Side-chain changes in a nanobody against a Campylobacterales epimerase/dehydratase

The target is an NAD-dependent epimerase/dehydratase family protein from Campylobacterales, and the sequence used may represent just one domain. The site consisted of a helical face, with both hydrophobic and polar side chains, and the loop beside it. The binder was a 115-residue nanobody, numbered sequentially along its chain rather than by an antibody scheme.

Target sequence: MKYNNINFNKKTILITGGAGFIGSNLAFYFQKNFPESKVVVLDCFRSGETFSNGNLKSFGHFKNLLGFNGIIISGDINDKKLLKSLENNYKFDYIFHQAAISDTTAIEQDIMIKTNVNAYEDLLKIAIKHRANMIYASSAATYGDSDRFEVGFEKPNNVYGFSKVMMDNITYEYLKKDLPISIVGLKYFNVYGPKEFFKNKTASMVVQFGHQILKGLTPKLFEGSDKILRDFIYIEDIIQANIKACKPKKSGVYNVGTG

Starting nanobody: QVQLQESGGGLVQAGGSLRLSCAASGSSVSTGYVTWYRQAPGKQREWVATMTPNGTLFYASSVEGRFTLSRDNAKNTVYLQMNSLKPEDTAVYYCNLFGGRSTYWGQGTQVTVSS

Predicted complex (target, then binder):
Amino acid sequence: MKYNNINFNKKTILITGGAGFIGSNLAFYFQKNFPESKVVVLDCFRSGETFSNGNLKSFGHFKNLLGFNGIIISGDINDKKLLKSLENNYKFDYIFHQAAISDTTAIEQDIMIKTNVNAYEDLLKIAIKHRANMIYASSAATYGDSDRFEVGFEKPNNVYGFSKVMMDNITYEYLKKDLPISIVGLKYFNVYGPKEFFKNKTASMVVQFGHQILKGLTPKLFEGSDKILRDFIYIEDIIQANIKACKPKKSGVYNVGTG
Amino acid sequence: QVQLQESGGGLVQAGGSLRLSCAASGSSVSTGYVTWYRQAPGKQREWVATMTPNGTLFYASSVEGRFTLSRDNAKNTVYLQMNSLKPEDTAVYYCNLFGGRSTYWGQGTQVTVSS
């Protein structure tokens, strides 16, 4: 299933956070539909390291990439030597920046800002140098306490949401310049579906239902199974939005997943 | 035109205190995000603290408990109260205001903490 008229064959594509939920679905989209594309996945993969709240610092998992036959790089987007190596060894045509600390309960604010904000600007500089269109993950968490879920009415109430507001602001500052690339930020709402595997053993009922629906088991067996089908359509809508953002009418920040 | 003026920097002994001020003209400090950054020689610029438009406060863990943001709307000024200063706090401190897709910077004020 192809979501636009771009031929991605013989294009080089970077997916940061490519062992995560959205990133792995993007990686397999390109593998399935454009087998001659060069897909590079960058993910730090989960380790035993935790925040002070006990939650893991990374949720990337190798099982989300089982059957992926592109390039897999294990690394941290904060590693300046790694980013320089990527810049020198590849010429990217598209960058999908999905890597982030997404734990809204984490209190380590310095690491949150460094990872979500500073690394984004470093990747954006690579995108400009390579003439690679940038598509990055913003968040509905930017809206926070707002009663208006409209771009421009953000009221973040946690450091994660604030970090995404900072990313959006960096984008707006860059867009004041005449750039050789497009930049699109996508504000995601509740996103789940395939490749949520191993988020934890107590994975949300929505994720577990999603896995059962993919195997043909769930829609007839549980109350609310039509809601789970809508949620799978939602991840496909997120992938579609990312692919369409490769050739946008206008650079900017956009909502995804509220209609 | 929006302008930001930092003041209150200087030389202080370890354990001492300073209060930095960021006075705005041409825009209200209450309509945007007021952020303090700092940059020591040879290091990356580092986020220190932010006050959001609705008054929510975020601090870097390296300064939390020692630094306090406050706002005086009548003077259109945001303050950074810096207590229990350490030599590691030595840097140029920059005020930043962003909102409405616009970002403004002050010129910076030097803070030097002697051991």

However plausible they look, all the structures and binding effects here were computed, and none was measured. Each step applied one or more swaps to the baseline, meaning the best design up to that point.

At the start, binder Y33, W47, T50 and F58 surrounded target F162. In CDR3, binder F98 lay against target V165 and N169, R101 rested on target Y172, and T103 hydrogen-bonded to target N169 and E173.

1. Introduced into the starting binder, F98L+R101N+S102G was a large predicted setback for binding. The complex could no longer be modelled reliably, so the new contacts were unknown. The swaps removed the ring covering target V165 and N169, shortened the side chain on target Y172, and put a flexible glycine at the edge of the site. Any of these could have contributed.

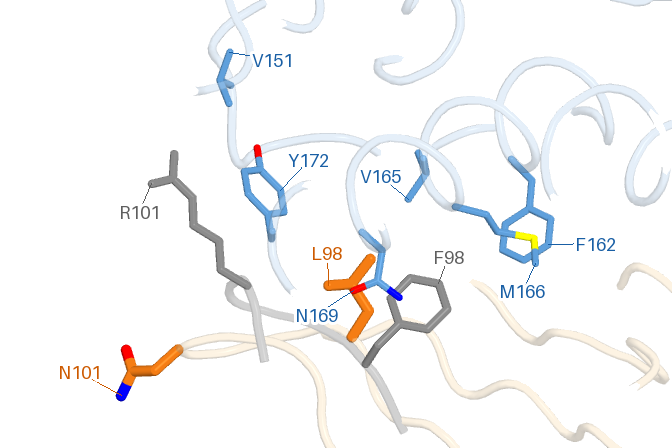
F98L and R101N near target V165, N169 and Y172, with old side chains in gray, new ones in orange and target residues in blue. The close-ups each come from a single predicted structure, whose polar contacts are dashed; a bond that most other predictions lack is treated as absent in the text.

2. After Y59E+R101Y+S102A, the binder was expected to bind more loosely. Binder Y59 had used its backbone to hydrogen-bond to target Q109, R101 had met target Y172, and S102 had only grazed the site. No dependable placement emerged, and the loss could not be assigned to one swap.

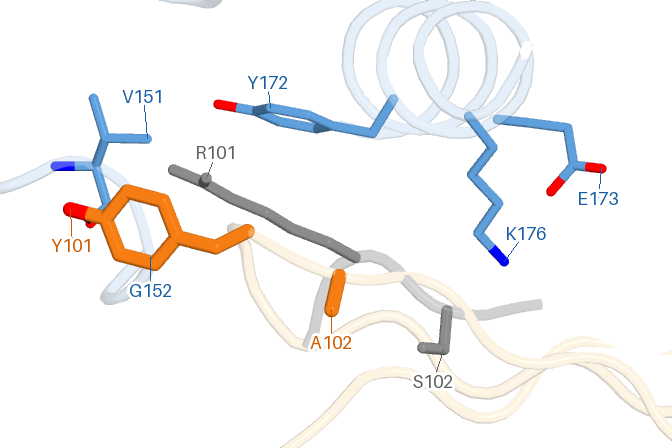
R101Y and S102A beside target Y172, E173 and K176.

3. R101I alone was predicted to make a worse binder. It replaced the long, charged side chain against target Y172 with a short, branched, hydrophobic one. Isoleucine can suit an aromatic neighbor, but the modelled docking was too uncertain to explain the result.

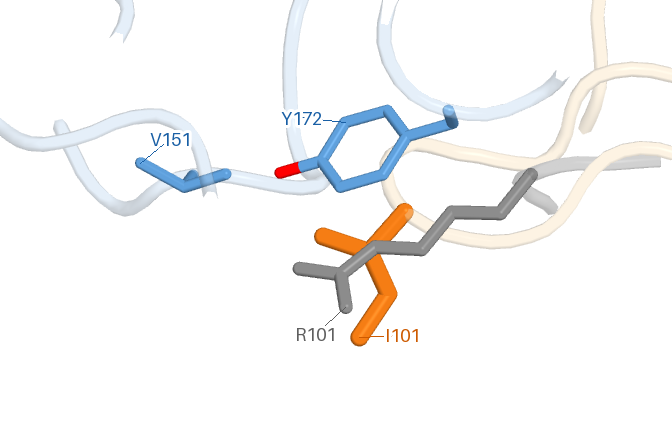
R101I with target V151 and Y172.

4. According to the structural model, R101I+T103S decreased predicted binding. This repeated the previous swap and also removed the methyl group from the threonine that bonded to target N169 and E173. Serine kept a hydroxyl, but without a trustworthy complex its partners could not be identified.

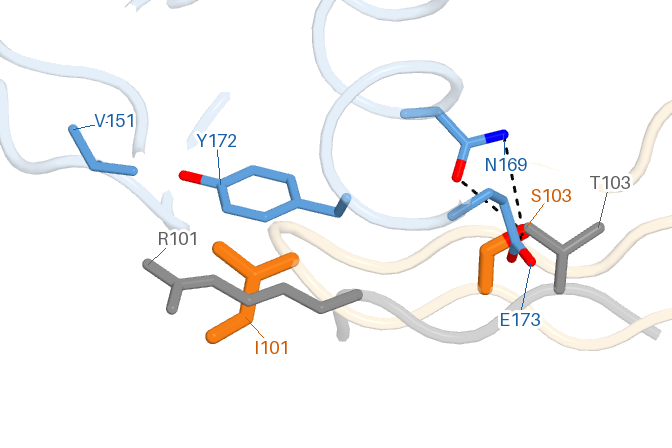
R101I and T103S near target N169, Y172 and E173.

5. Against the baseline, T103S by itself lost on computed binding, and its position on the target was again unresolved. Binder T103 had lain against target E173 as well as bonding to it, so the methyl may have helped in these surroundings. The starting design remained the baseline.

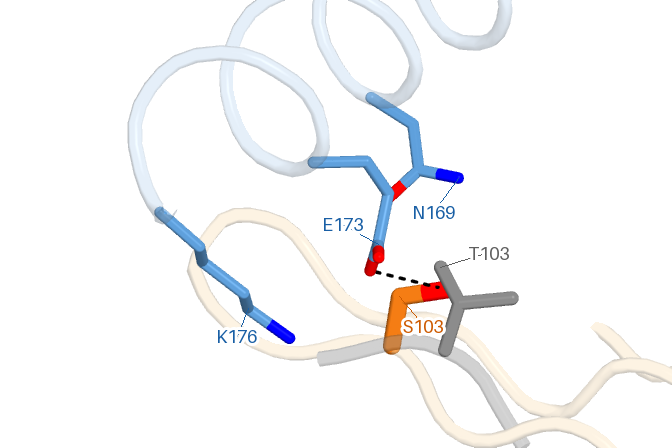
T103S among target N169, E173 and K176.

6. Given Y33F+N96Q+R101I, predicted binding rose. Binder F33, lacking the tyrosine hydroxyl, stayed on target P156 and V165 and traded F162 for E154. Binder N96 had made no consistent contact, whereas the longer Q96 hydrogen-bonded to target N169. I101 took over the contact with target Y172. Elsewhere, binder N54 met target K155, W105 bonded to target E173 and the T103 backbone bonded to target K176, while the backbone bond from binder S62 to target D110 disappeared. Since R101I had fared poorly alone, the gain plausibly involved Y33F, N96Q or both, but neither was isolated. All three swaps entered the baseline.

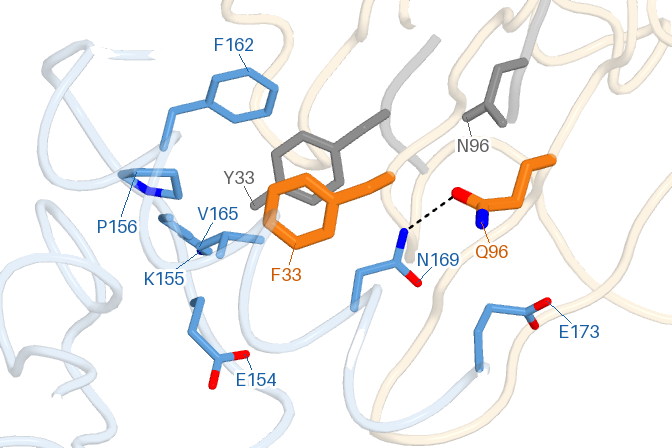
Y33F and N96Q with target E154, P156, F162, V165 and N169.

7. Introduced into the new baseline, N54G was predicted to be about neutral. Binder N54 in CDR2 had leaned on target K155, which glycine scarcely reached. The asparagine contact therefore seemed to be worth little. The swap was not kept.

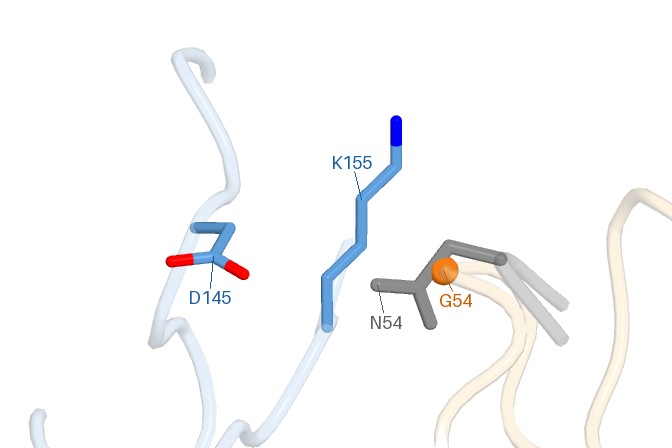
N54G near target D145 and K155.

8. After N54Q+T103S, the binder was predicted to bind tighter. Q54 kept the contact with target K155. Binder T103 had been bonded to target N169 and pressed against E173; S103 instead hydrogen-bonded to E173 and retained the backbone bond to K176. Binder Q96 also gained a bond to target E173. The smaller serine may have let these polar groups settle around the glutamate in a way unavailable before Q96 was present. That could reconcile this result with steps 4 and 5, although Q54 might instead have supplied the gain. Both swaps were carried forward.

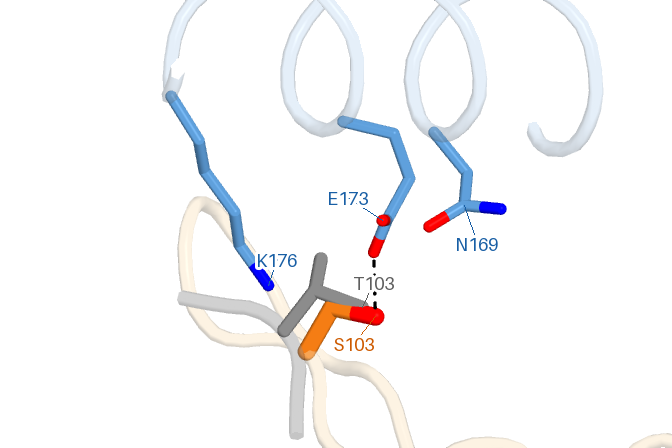
T103S with target N169, E173 and K176.

9. T50Q was expected to make a much worse binder. The compact binder T50 in CDR2 had sat against target F162, and with glutamine there the nanobody could not be placed with any certainty. A longer polar side chain presumably crowded this hydrophobic center or buried an amide without partners.

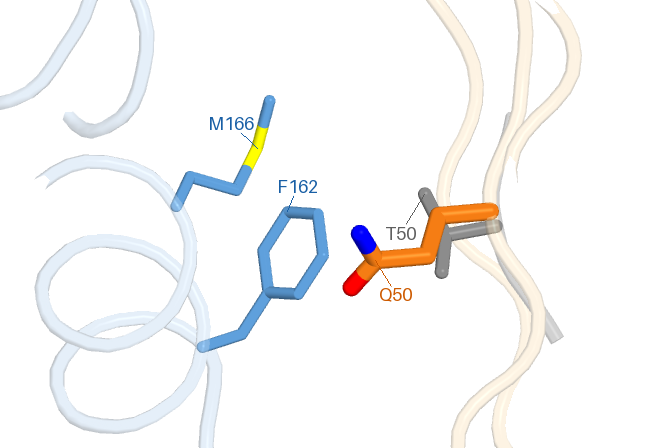
T50Q beside target F162 and M166.

10. F58L+F98Y decreased modelled binding to the target. Binder F58 had spanned target N158, V159 and F162, but leucine reached only F162. Y98 covered target V165 and N169 as phenylalanine had, with no new bond from its hydroxyl. Binder F33 regained target F162, while Q96 lost its bond to target E173.

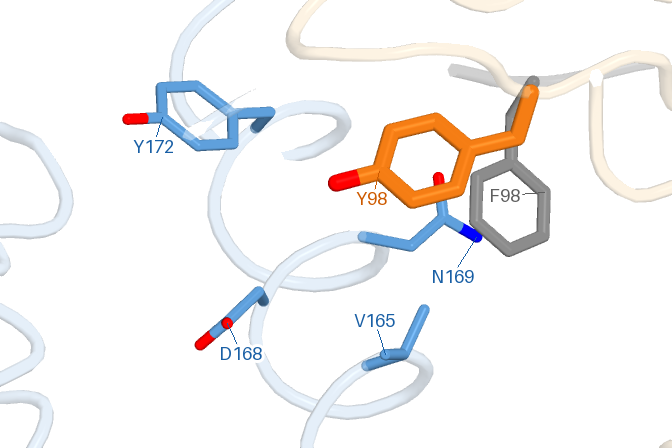
F98Y with target V165, D168, N169 and Y172.

11. Against the same baseline, F58L alone lost on predicted binding. The contacts with target N158 and V159 and the bond from binder Q96 to target E173 vanished again. Gains between binder F33 and target F162, and between the binder S61 backbone and target D110, did not compensate. The broad ring at position 58 thus appeared to matter, and step 10 could be explained without blaming F98Y.

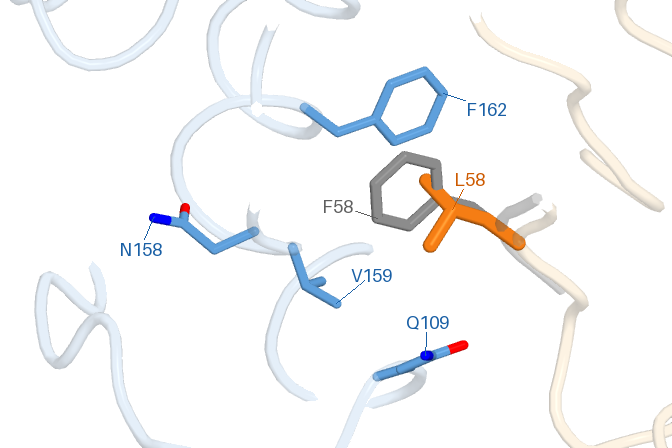
F58L against target Q109, N158, V159 and F162.

12. Given F33W+F98Y+I101W, predicted binding dropped sharply. All three swaps enlarged binder side chains already touching the target: F33 at E154, P156 and V165, F98 at V165 and N169, and I101 at Y172. Overcrowding was a reasonable guess, but no reliable complex was available to confirm it or locate it.

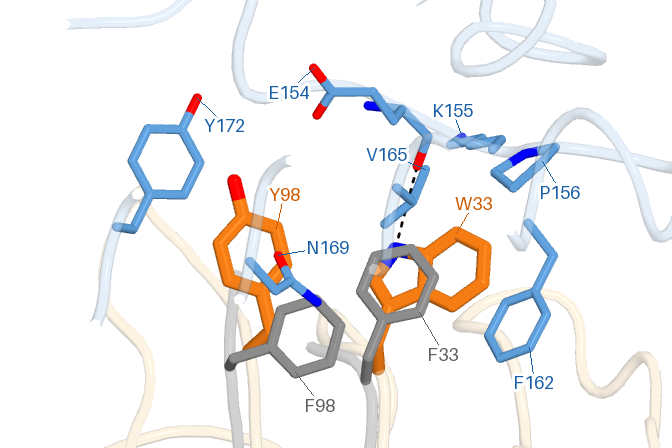
F33W and F98Y near target E154, P156, V165, N169 and Y172.

13. Introduced on its own, G99R was a predicted improvement for binding. Binder G99 in CDR3 had made no lasting contact. Arginine reached the target loop, lay against G152 and hydrogen-bonded to its backbone. Glycine leaves its backbone accessible, which probably suited a long hydrogen-bond donor. R99 joined the baseline.

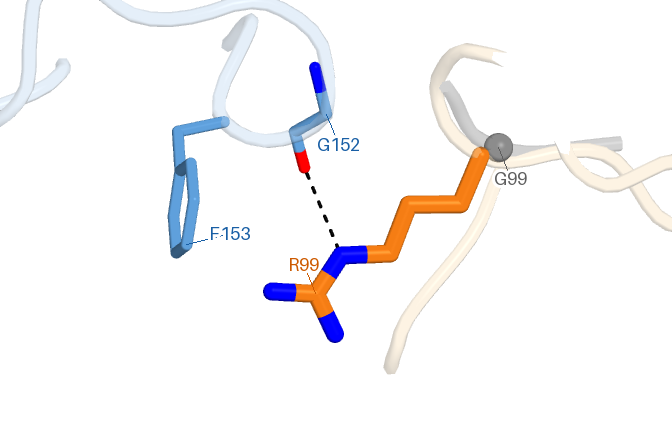
G99R beside target G152 and F153.

14. After P53T+Q54S+I101S, the binder was predicted to bind more loosely. In this baseline, binder Q54 lay against target K155 and bonded to the backbone of K155 and P156; the shorter serine held none of these contacts. Binder T53, like the proline, only brushed the loop. S101 still touched target Y172, and binder R99 added a contact with target F153. Losing the glutamine bonds was a plausible cause, compatible with step 7, where the asparagine removed had made no such bonds. The other swaps could also have contributed, and none was kept.

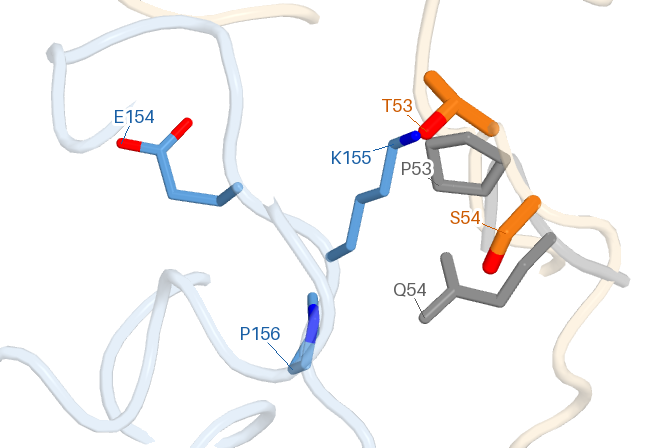
P53T and Q54S along target E154, K155 and P156.

The best design overall came from step 13 and carried Y33F+N54Q+N96Q+G99R+R101I+T103S. It was predicted to bind far better than the starting nanobody, with a confidently modelled interface.

Final nanobody: QVQLQESGGGLVQAGGSLRLSCAASGSSVSTGFVTWYRQAPGKQREWVATMTPQGTLFYASSVEGRFTLSRDNAKNTVYLQMNSLKPEDTAVYYCQLFRGISSYWGQGTQVTVSS

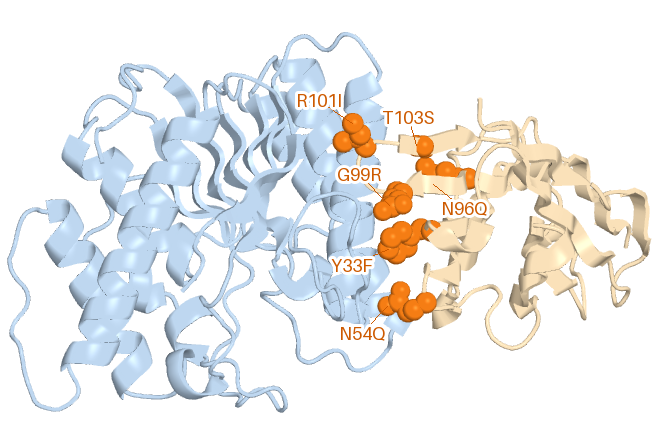
The whole final complex, with the target in pale blue, the binder in pale orange and side chains that differ from the start as orange spheres.

Taken together, the predictions favored a close-fitting, largely aromatic cover over target F162 and V165, supplied by binder F33, W47, F58 and F98, with a small threonine at 50. They favored hydrogen-bonding groups at target N169 and E173, supplied by binder Q96, with S103 and W105 also engaging E173. Long donors at binder 99 and 54 reached the target loop backbone at G152, K155 and P156, with R99 the only gain isolated to one swap. Binder I101 covered target Y172, but both it and S103 appeared in better designs only alongside other changes. The predictions disfavored glutamine at 50, leucine at 58, enlarging 33, 98 and 101 together, and shortening 54 and 101 along with replacing P53.